The starting design was an antibody Fv, a heavy and a light variable domain, set against the cupin 2 conserved barrel domain-containing protein from an Actinomycetes bacterium. Cupins are known for their compact beta-barrel fold, and here both antibody chains were modelled against strands and loops of that barrel. The structures are computed, and the verdicts on binding come from predicted interface scores, not from measured affinities.

Target sequence: MSISHVKPENIELIREDSNNLSFRQLANFNSHGADVSLTWVEINGAHRSLVTNKSTRVYYLLEGSFVFNIFPEDEILASAGDIVVIPRSQEYSFLGSGKYLVINGPAFQEGDDIYQP

Starting design: VH: DVQLQESGPSLVKPSQTLSLTCSVTGDSINILFWSWIRKFPGNRLEYMGYVNYSGRTNYNPSLKSRISITRDTSKNQYYLDLNSVTTEDTATYYCANLVRGYWGQGTLVTVSA VL: DIVLTQSPATLSVTPGNSVSLSCRASQSVDIFLHWYQQKSHESPRLLIKYASRRESGIPSRFRGRGRGTRFRLSINSVETEDFGMYFCQQLFQLPTTFGGGTKLEIK

This is the structural model for those sequences.
């Protein structure tokens, strides 16, 4: 692990149409190790229901409005400046119109998102 | 209690711009989908678009560049402009928050020469 | 666009009997499907959000179920005030879309 200065404009923007979003991996497992990851996301639509068993997720909302559906019946209405923390093993989904950072502790790895059929 | 109320003309001539206002009381317009929906003769519902608190919009591609949705947070109002209307735009127009399930009473707009 | 197909188009029922209305999506919408009731000359009324979550004030005889592409709205022991139009709506993908509706009418 090394000290780095990340400029988001130099990070590739990747589309993920299955969740109606695009993202930039600003700090990830490969660049900064296993302790934490930070991803910038823009979303317009719904993110599929998921659970993560490996990390706590912190959503820091940068712009816009969001509705988190916390299974089985809770709803969190959130907007820019708000923080939503999702613990391990919690199933959730959300609708979003805006931008956010998602921080994983430990760092996100491919396969960590377990989607519901 | 949250209430949504549409206001605007009930008759618009072809090629003109249809302009409507939604007045919202009992809640702020900070929730994701402050939308315009229309119901055509024959009971077909069509999503037109939304505006959110920050002014971000989304429009149904079927309306392309004809639609504009804006808001005035100081008045807790949001607005619909639909340009270049034809008789096929005759419908009942609703303002709605689709996350909360709030709908206005609806206003019939007829496009007729 | 995600197409929602509702069936049947019309459902005739005697009050006291139970019915089930179908909504099928052309692709997965996960849980992001709402059910509305609309009576003549009224605005749509949200009954069920997120496939199965009944709105406050909606009688327990209304139940929603499903995930993905296939959804049902059940009404146990239909009452006279239940007659009218029922629509499903998906909120998974923009533009959000509505089904063509099922008319529930007295037999």
């Amino acid at each position: 692990m090394s000290i780095s200065h990340v400029k988001p404009e130099n990070i590739e923007l990747i589309r993920e149409d299955s969740n109606n979003l695009s993202f930039r991996q600003l700090a990830n497992f490969n660049s900064h190790g296993a302790d934490v990851s930070l991803t910038w996301v823009e979303i317009n639509g719904a993110h599929r229901s998921l659970v993560t068993n490996k990390s706590t997720r912190v959503y820091y909302l940068l712009e816009g409005s969001f509705v988190f559906n916390i299974f089985p019946e809770d709803e969190i209405l959130a907007s820019a400046g708000d923080i939503v923390v999702i613990p391990r093993s919690q199933e959730y989904s959300f609708l979003g119109s805006g931008k956010y950072l998602v921080i994983n502790g430990p760092a996100f790895q491919e396969g960590d998102d377990i989607y519901q059929p | 209690d949250v209430q949504l109320q549409e206001s605007g003309p009930s008759l618009v001539k072809p090629s003109q711009t249809l302009s409507l206002t939604c007045s919202v009381t009992g809640d702020s317009i900070n929730i994701l989908f402050w939308s315009w929906i229309r119901k055509f003769p024959g009971n077909r519902l069509e999503y037109m678009g939304y505006v959110n608190y920050s002014g971000r919009t989304n429009y149904n591609p079927s309306l392309k560049s004809r639609i504009s949705i804006t808001r005035d947070t100081s008045k807790n109002q949001y607005y619909l402009d639909l340009n270049s209307v034809t008789t096929e735009d005759t419908a009942t127009y609703y303002c709605a928050n689709l996350v909360r399930g709030y709908w206005g009473q609806g206003t019939l707009v007829t496009v007729s020469a | 666009d995600i197409v929602l197909t509702q069936s049947p188009a019309t459902l005739s029922v005697t009050p006291g009997n139970s019915v089930s209305l179908s909504c099928r999506a052309s692709q997965s919408v996960d849980i992001f499907l709402h059910w509305y009731q609309q009576k003549s000359h009224e605005s749509p009324r949200l009954l069920i959000k997120y496939a199965s979550r009944r709105e406050s004030g909606i009688p327990s005889r209304f139940r929603g179920r499903g995930r993905g592409t296939r959804f049902r709205l059940s009404i146990n022991s239909v009452e006279t005030e239940d007659f009218g139009m029922y629509f499903c709506q998906q909120l998974f993908q923009l533009p959000t879309t509505f089904g063509g509706g099922t008319k529930l009418e007295i037999k």

Residues marked H: or L: belong to the binder's heavy or light chain, numbered sequentially along each; unprefixed residues belong to the target. In the starting pose, H:Tyr50 hydrogen-bonded to Ser97, H:Arg56 formed a salt bridge with Glu42 but sat near the like-charged Lys99, and H:Val99 lay against Val67. On the light chain, L:Asp30 bonded to Ser49, L:Phe32 nestled among Ala46, Ser93, Phe94 and Leu95, and L:Phe92 covered Ala46 and Arg48 while its backbone bonded to Asn20 and Ala46. L:Lys49 and L:Arg67 formed salt bridges with Glu75 and Glu91.

The call for H:Asn52 to Lys, L:Phe92 to Leu and L:Leu94 to Lys together: predicted binding was down, by a wide margin. The parent sequence stayed. H:Asn52, in CDR-H2, had only grazed the target, while the two CDR-L3 residues, L:Phe92 and L:Leu94, had covered Ala46, Arg48 and Asn44. The model could not place the variant reliably, so its new contacts are unknown. Losing the aromatic ring at L:92 may have hurt, but three swaps came together.

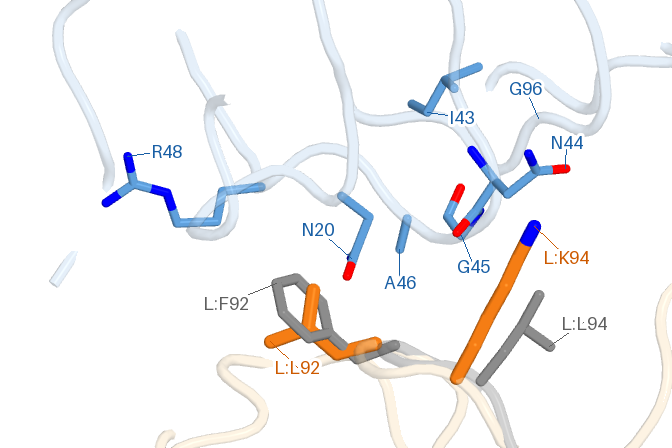
L:Phe92 to Leu and L:Leu94 to Lys laid onto the earlier pose, near the target's Asn20, Asn44, Ala46 and Arg48, with old side chains gray, new ones orange and target residues blue. In every panel, a dashed line is a polar contact in that particular model; the text follows the consensus of the predictions, so the two can differ.

With L:Leu91 to Glu introduced, the predicted affinity of the binder for the target fell, and the parent sequence was kept. This CDR-L3 leucine had lightly touched the target's Ala46 and Leu95. The glutamate rested more firmly on Leu95, yet a charged group is probably a poor partner for that greasy surface.

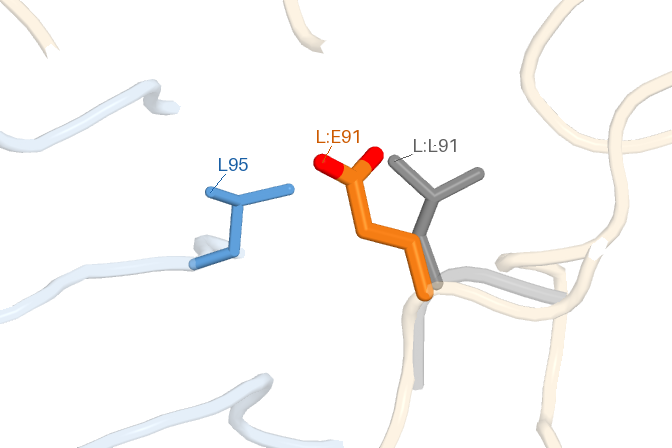
L:Leu91 to Glu beside the target's Leu95.

The binder with H:Asn52 to His was predicted to bind the target less avidly than the parent sequence, which therefore stood. The histidine made more contact than the CDR-H2 asparagine had: it lay against Gly64 and Ser65 and its side chain bonded to the backbone of Ser65. Elsewhere, L:Arg53 lost its contact with Glu73. The larger ring may have fitted awkwardly, though the contacts alone don't show it.

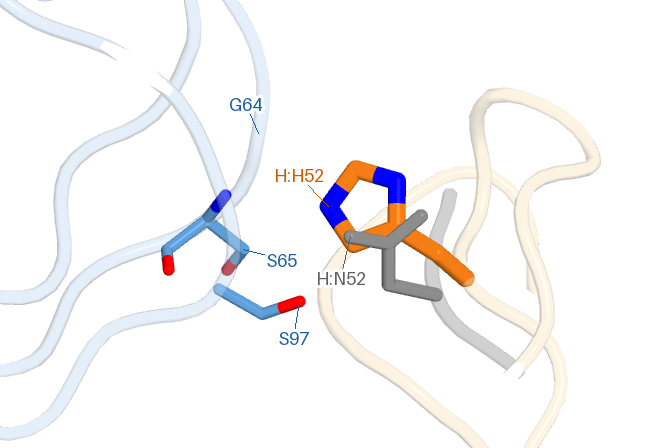
H:Asn52 to His near the target's Gly64, Ser65 and Ser97.

In the variant joining H:Leu32 to Thr, L:Tyr50 to Ile and L:Arg53 to Met, predicted recognition of the target was poorer than in the parent sequence, which was retained. In CDR-H1, H:Thr32 gained a backbone hydrogen bond to Ser65. In CDR-L2, L:Ile50 still covered Asn69 but lost the tyrosine's bond to Glu75, and L:Met53 kept touching Glu73 but lost the arginine's bond to the backbone of Pro72. Loss of the aromatic ring at L:50 is one possible cause; the swaps cannot be separated.

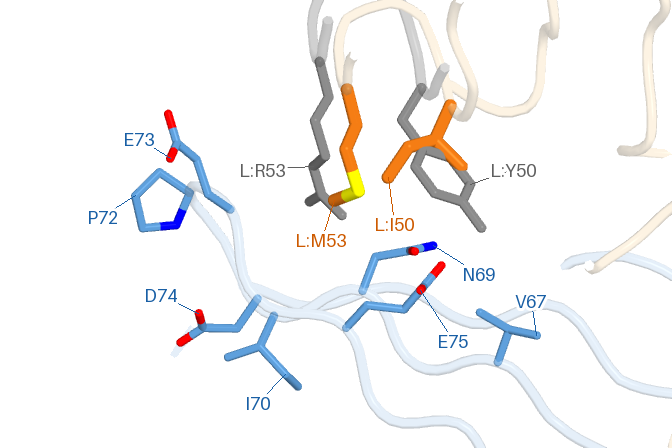
L:Tyr50 to Ile and L:Arg53 to Met near the target's Asn69, Pro72, Glu73 and Glu75.

The call for H:Ile31 to Arg, L:Ile31 to Val and L:Phe92 to Pro: predicted binding was down sharply, and the parent sequence held its place. H:Arg31, in CDR-H1, settled against Ser65, and L:Val31, in CDR-L1, made only slight contact, as the isoleucine had. L:Pro92 lost both backbone bonds and the phenylalanine's cover over Ala46 and Arg48. New contacts from H:Phe33 to Asn44 and from H:Tyr53 to Ser97 and Gly98 did not make up for this, and H:Tyr50 lost its bond to Ser97. The missing ring at L:92 is a plausible culprit, not an isolated one.

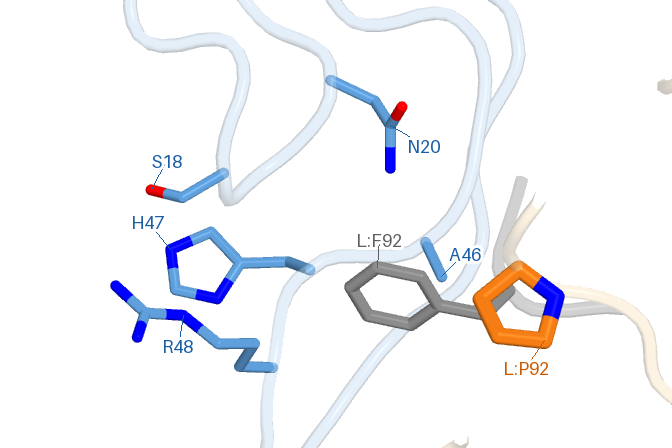
L:Phe92 to Pro near the target's Asn20, Ala46 and Arg48.

With H:Val99 to Ala introduced, the affinity of the binder for the target was predicted to fall steeply, so the parent sequence was unchanged. The valine, in CDR-H3, had sat against the target's Val67. No dependable pose came back for the alanine variant; the smaller side chain probably filled that hydrophobic contact less well.

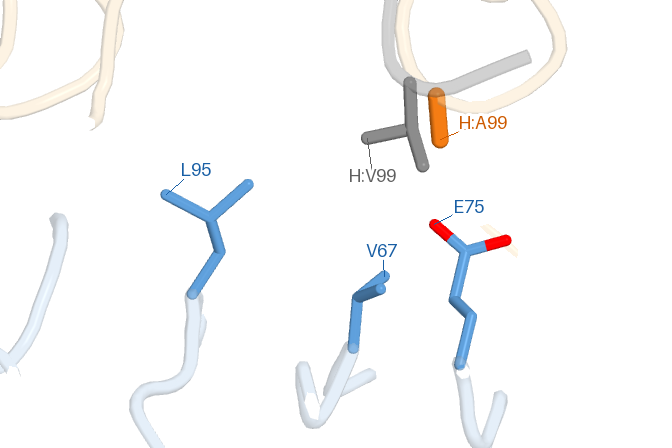
H:Val99 to Ala laid onto the earlier pose, near the target's Val67, Glu75 and Leu95.

The binder with L:Phe92 to Leu alone was predicted to bind the target far less avidly than the parent sequence, which was kept. This swap had already appeared in the first trio; alone, it was enough for a large predicted loss. Again the pose was unreliable. Leucine is greasy too, so the aromatic ring itself seems to have mattered against Ala46 and Arg48.

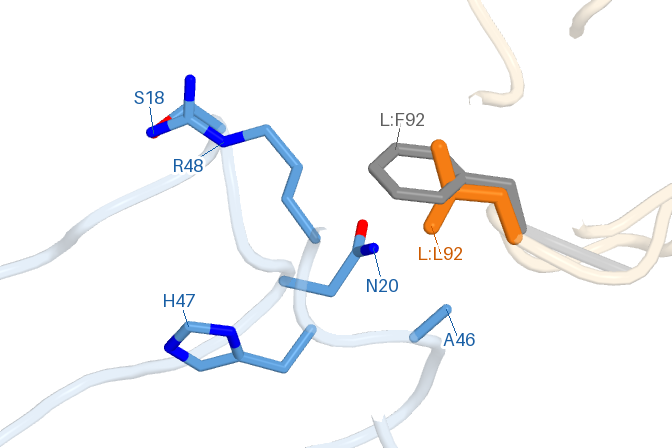
L:Phe92 to Leu laid onto the earlier pose, near the target's Asn20, Ala46 and Arg48.

In the variant carrying H:Leu32 to Gln, L:Asp30 to Asn and L:Phe32 to Val, predicted recognition of the target was much poorer than in the parent sequence, which remained in place. The two CDR-L1 residues had been well engaged, L:Asp30 with Arg48 and Ser49, L:Phe32 with Ala46 and the Ser93 to Leu95 stretch. None of the replacements could be placed with confidence. Valine's smaller bulk may have left the L:Phe32 site underfilled, but the trio hides each swap's share.

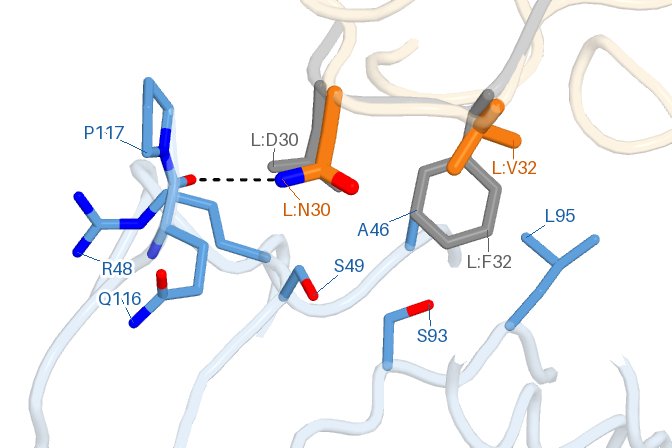
L:Asp30 to Asn and L:Phe32 to Val near the target's Ala46, Arg48, Ser49 and Leu95.

The call for L:Ile31 to Gln, L:Phe92 to Pro and L:Leu94 to Ala: predicted binding was down heavily, and the parent sequence stood. L:Gln31 found Phe71, and L:Pro92 kept the backbone bond to Asn20 but lost the one to Ala46 and the ring's contacts. L:Ala94 let go of Asn44. On the heavy chain, H:Asn52 and H:Phe33 reached Asn44, while H:Val99 left Val67. Lost hydrophobic bulk in CDR-L3 may explain the drop, with no way to divide the blame.

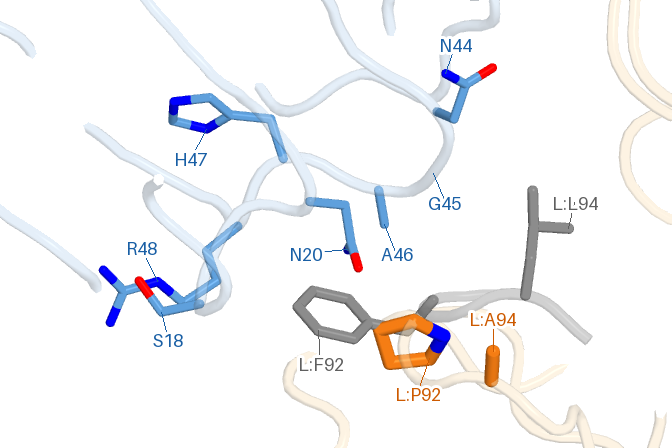
L:Phe92 to Pro and L:Leu94 to Ala near the target's Asn20, Asn44, Ala46 and Arg48.

With H:Ser54 to Asp introduced, the predicted affinity of the binder for the target rose, and the variant became the parent sequence. Both side chains, in CDR-H2, only skimmed Gly64. H:Leu32 newly touched Phe66, but the contacts don't really explain the gain.

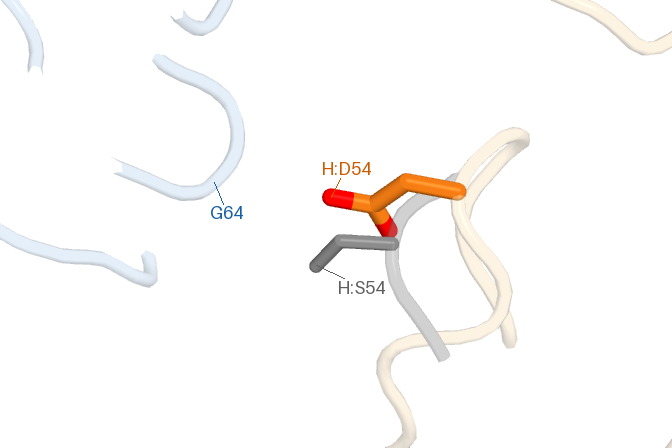
H:Ser54 to Asp near the target's Gly64.

The binder with H:Arg100 to Gln was predicted to bind the target more avidly than the parent sequence, and this swap too was carried forward. The CDR-H3 arginine had lightly touched Leu77; the glutamine grazed Glu75 as well. H:Tyr53 now met Gly64, and L:Phe32 regained Leu95. An uncharged side chain may sit more easily beside Leu77, though such slight contacts are thin evidence.

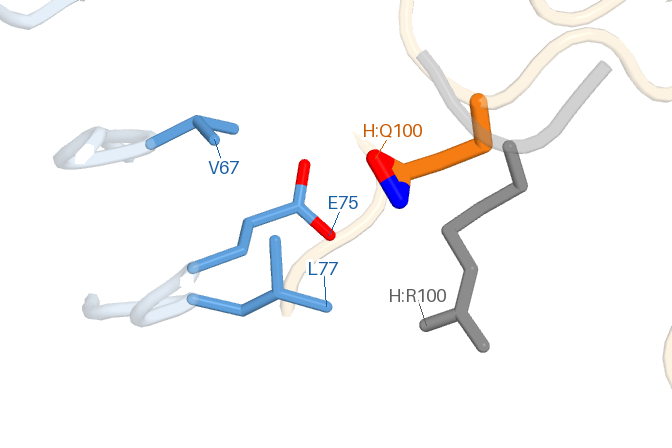
H:Arg100 to Gln near the target's Val67, Glu75 and Leu77.

In the variant with H:Asn52 to Thr, H:Tyr53 to Gly and L:Ile31 to His, predicted recognition of the target was improved over the parent sequence, and all three swaps were adopted. The CDR-H2 changes gave up contacts: H:Asn52 had bonded to Ser97 and H:Tyr53 to the backbone of Gly64, whereas H:Thr52 only brushed Ser65 and H:Gly53 had no lasting contact. L:His31, in CDR-L1, lay against Asn69 and Phe71 and bonded to Ser93. H:Ile31, H:Phe33 and H:Tyr50 also gained contacts with Ser79, Ser65 and Ser97. The histidine's polar and aromatic character may have helped, but the trio was never split.

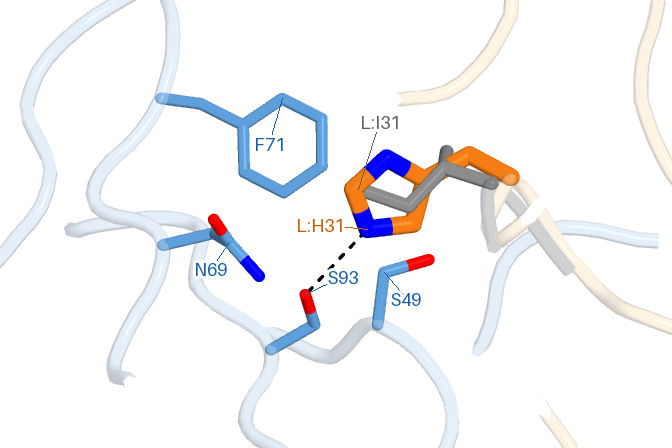
L:Ile31 to His near the target's Ser49, Asn69, Phe71 and Ser93.

The call for L:Arg53 to Leu: predicted binding was flat, and the parent sequence was left as it was. Both side chains, in CDR-L2, rested against the target's Glu73. The arginine had no salt bridge there in the parent pose, which may be why its charge was not missed.

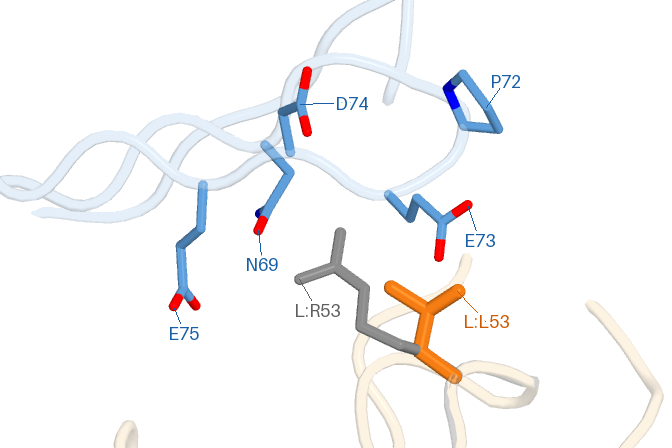
L:Arg53 to Leu near the target's Pro72, Glu73 and Glu75.

With L:Phe32 to Asp introduced, the predicted affinity of the binder for the target fell, and the parent sequence stayed. The phenylalanine's contacts with Ser93, Phe94 and Leu95 vanished, leaving only a faint touch on Ala46; L:Asp30 and L:His31 also loosened from Ser49 and Asn69. A small charged group probably suits this largely hydrophobic patch poorly.

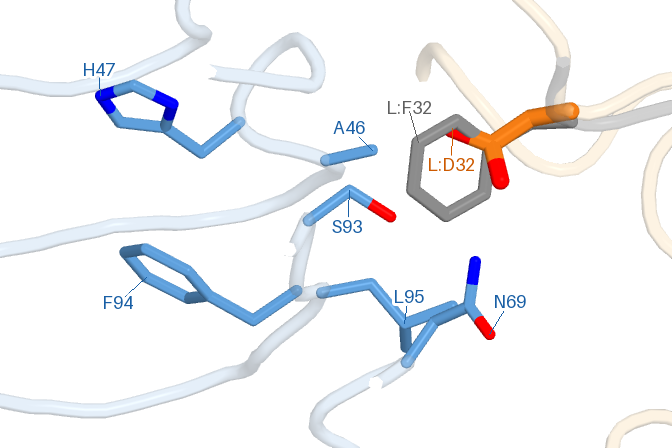
L:Phe32 to Asp near the target's Ala46, Ser93, Phe94 and Leu95.

The binder with L:Glu55 to Leu was predicted to bind the target as avidly as the parent sequence, which was kept. Neither side chain, in CDR-L2, had lasting contact with the target, which fits the level result. H:Ile31 lost Ser79 without a visible penalty.

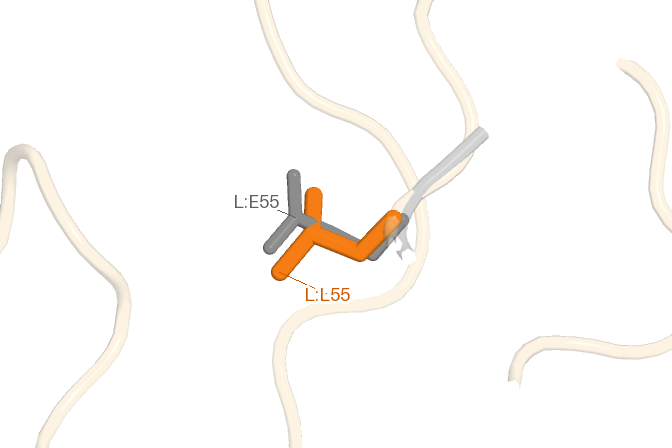
L:Glu55 to Leu, with no target residue close enough to be drawn.

In the H:Leu32 to Gly variant, predicted recognition of the target was equal to that of the parent sequence, so nothing was carried forward. The CDR-H1 leucine had bonded through its backbone to Ser65 and covered Leu77; glycine did little more than brush Ser65. New contacts from H:Thr52 to Ser65, H:Val99 to Leu95 and H:Gln100 to Glu75 may have balanced the loss.

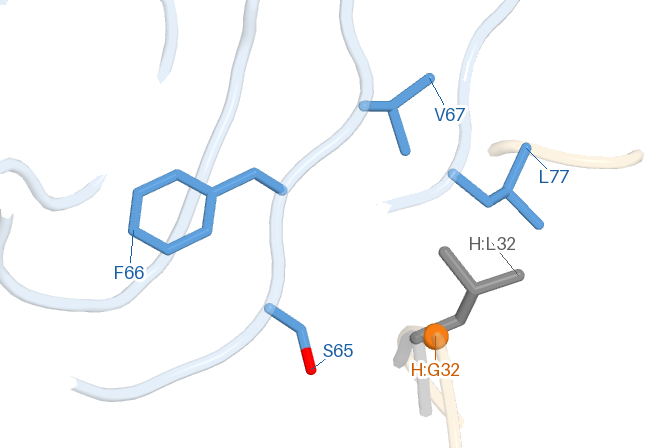
H:Leu32 to Gly near the target's Ser65, Phe66, Val67 and Leu77.

The call for L:Tyr50 to Phe: predicted binding was flat, and the parent sequence remained. Phenylalanine kept the ring against Asn69 but lacked the hydroxyl that had bonded to Glu75. L:Arg53 formed a salt bridge with Glu75 instead, a possible compensation.

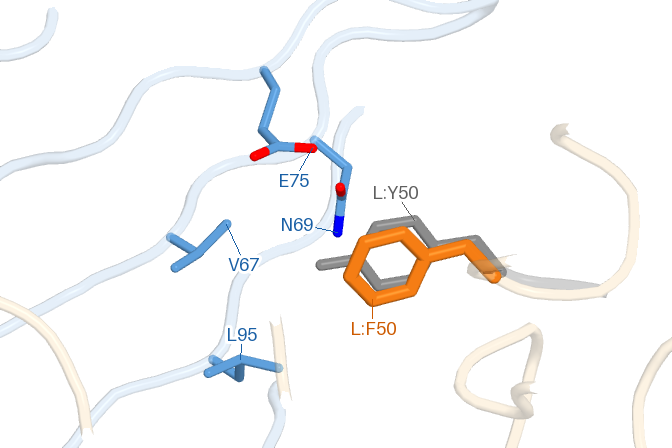
L:Tyr50 to Phe near the target's Val67, Asn69, Glu75 and Leu95.

The best design was therefore the parent sequence reached with H:Asn52 to Thr, H:Tyr53 to Gly and L:Ile31 to His, on top of H:Ser54 to Asp and H:Arg100 to Gln. It was predicted to bind far better than the starting design.

Final design: VH: DVQLQESGPSLVKPSQTLSLTCSVTGDSINILFWSWIRKFPGNRLEYMGYVTGDGRTNYNPSLKSRISITRDTSKNQYYLDLNSVTTEDTATYYCANLVQGYWGQGTLVTVSA VL: DIVLTQSPATLSVTPGNSVSLSCRASQSVDHFLHWYQQKSHESPRLLIKYASRRESGIPSRFRGRGRGTRFRLSINSVETEDFGMYFCQQLFQLPTTFGGGTKLEIK

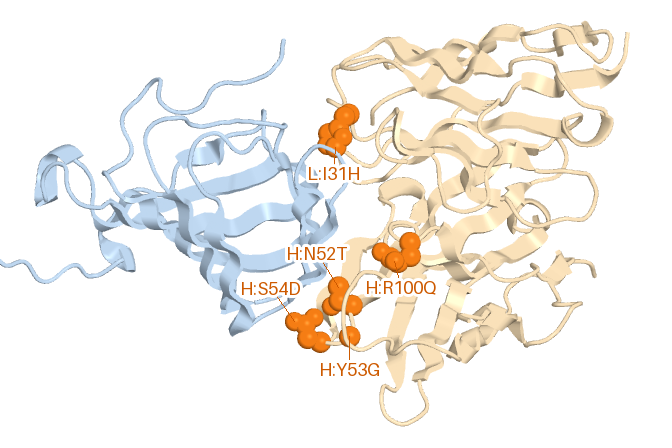
The whole final complex, target pale blue and binder pale orange, with side chains that differ from the start as orange spheres.

For this target, the predictions favored a binder that keeps its hydrophobic anchors. L:92 wanted phenylalanine over Ala46 and Arg48: leucine alone brought a large predicted loss, and proline appeared only in combinations that fared badly. H:99 wanted valine against Val67, not alanine. L:32 wanted a large aromatic side chain; aspartate alone was worse, and valine failed within a trio. L:91 was better greasy than as glutamate.

Around that core, H:54 favored aspartate and H:100 glutamine, for reasons the contacts leave unclear. Histidine at L:31, threonine at H:52 and glycine at H:53 were favored only as a set, while histidine at H:52 alone was worse. At L:50 an aromatic ring sufficed, and the hydroxyl looked dispensable. L:53 and L:55 tolerated leucine, and H:32 tolerated glycine in the later parent sequence. Basic H:Arg56, L:Lys49 and L:Arg67 matched the target's glutamates at 42, 63, 75 and 91; they were never swapped, so keeping them is sensible but untested. The predictions advise most against trimming the anchors or placing acidic charge against Ala46 and Leu95, and they show that extra contacts alone do not promise a better design.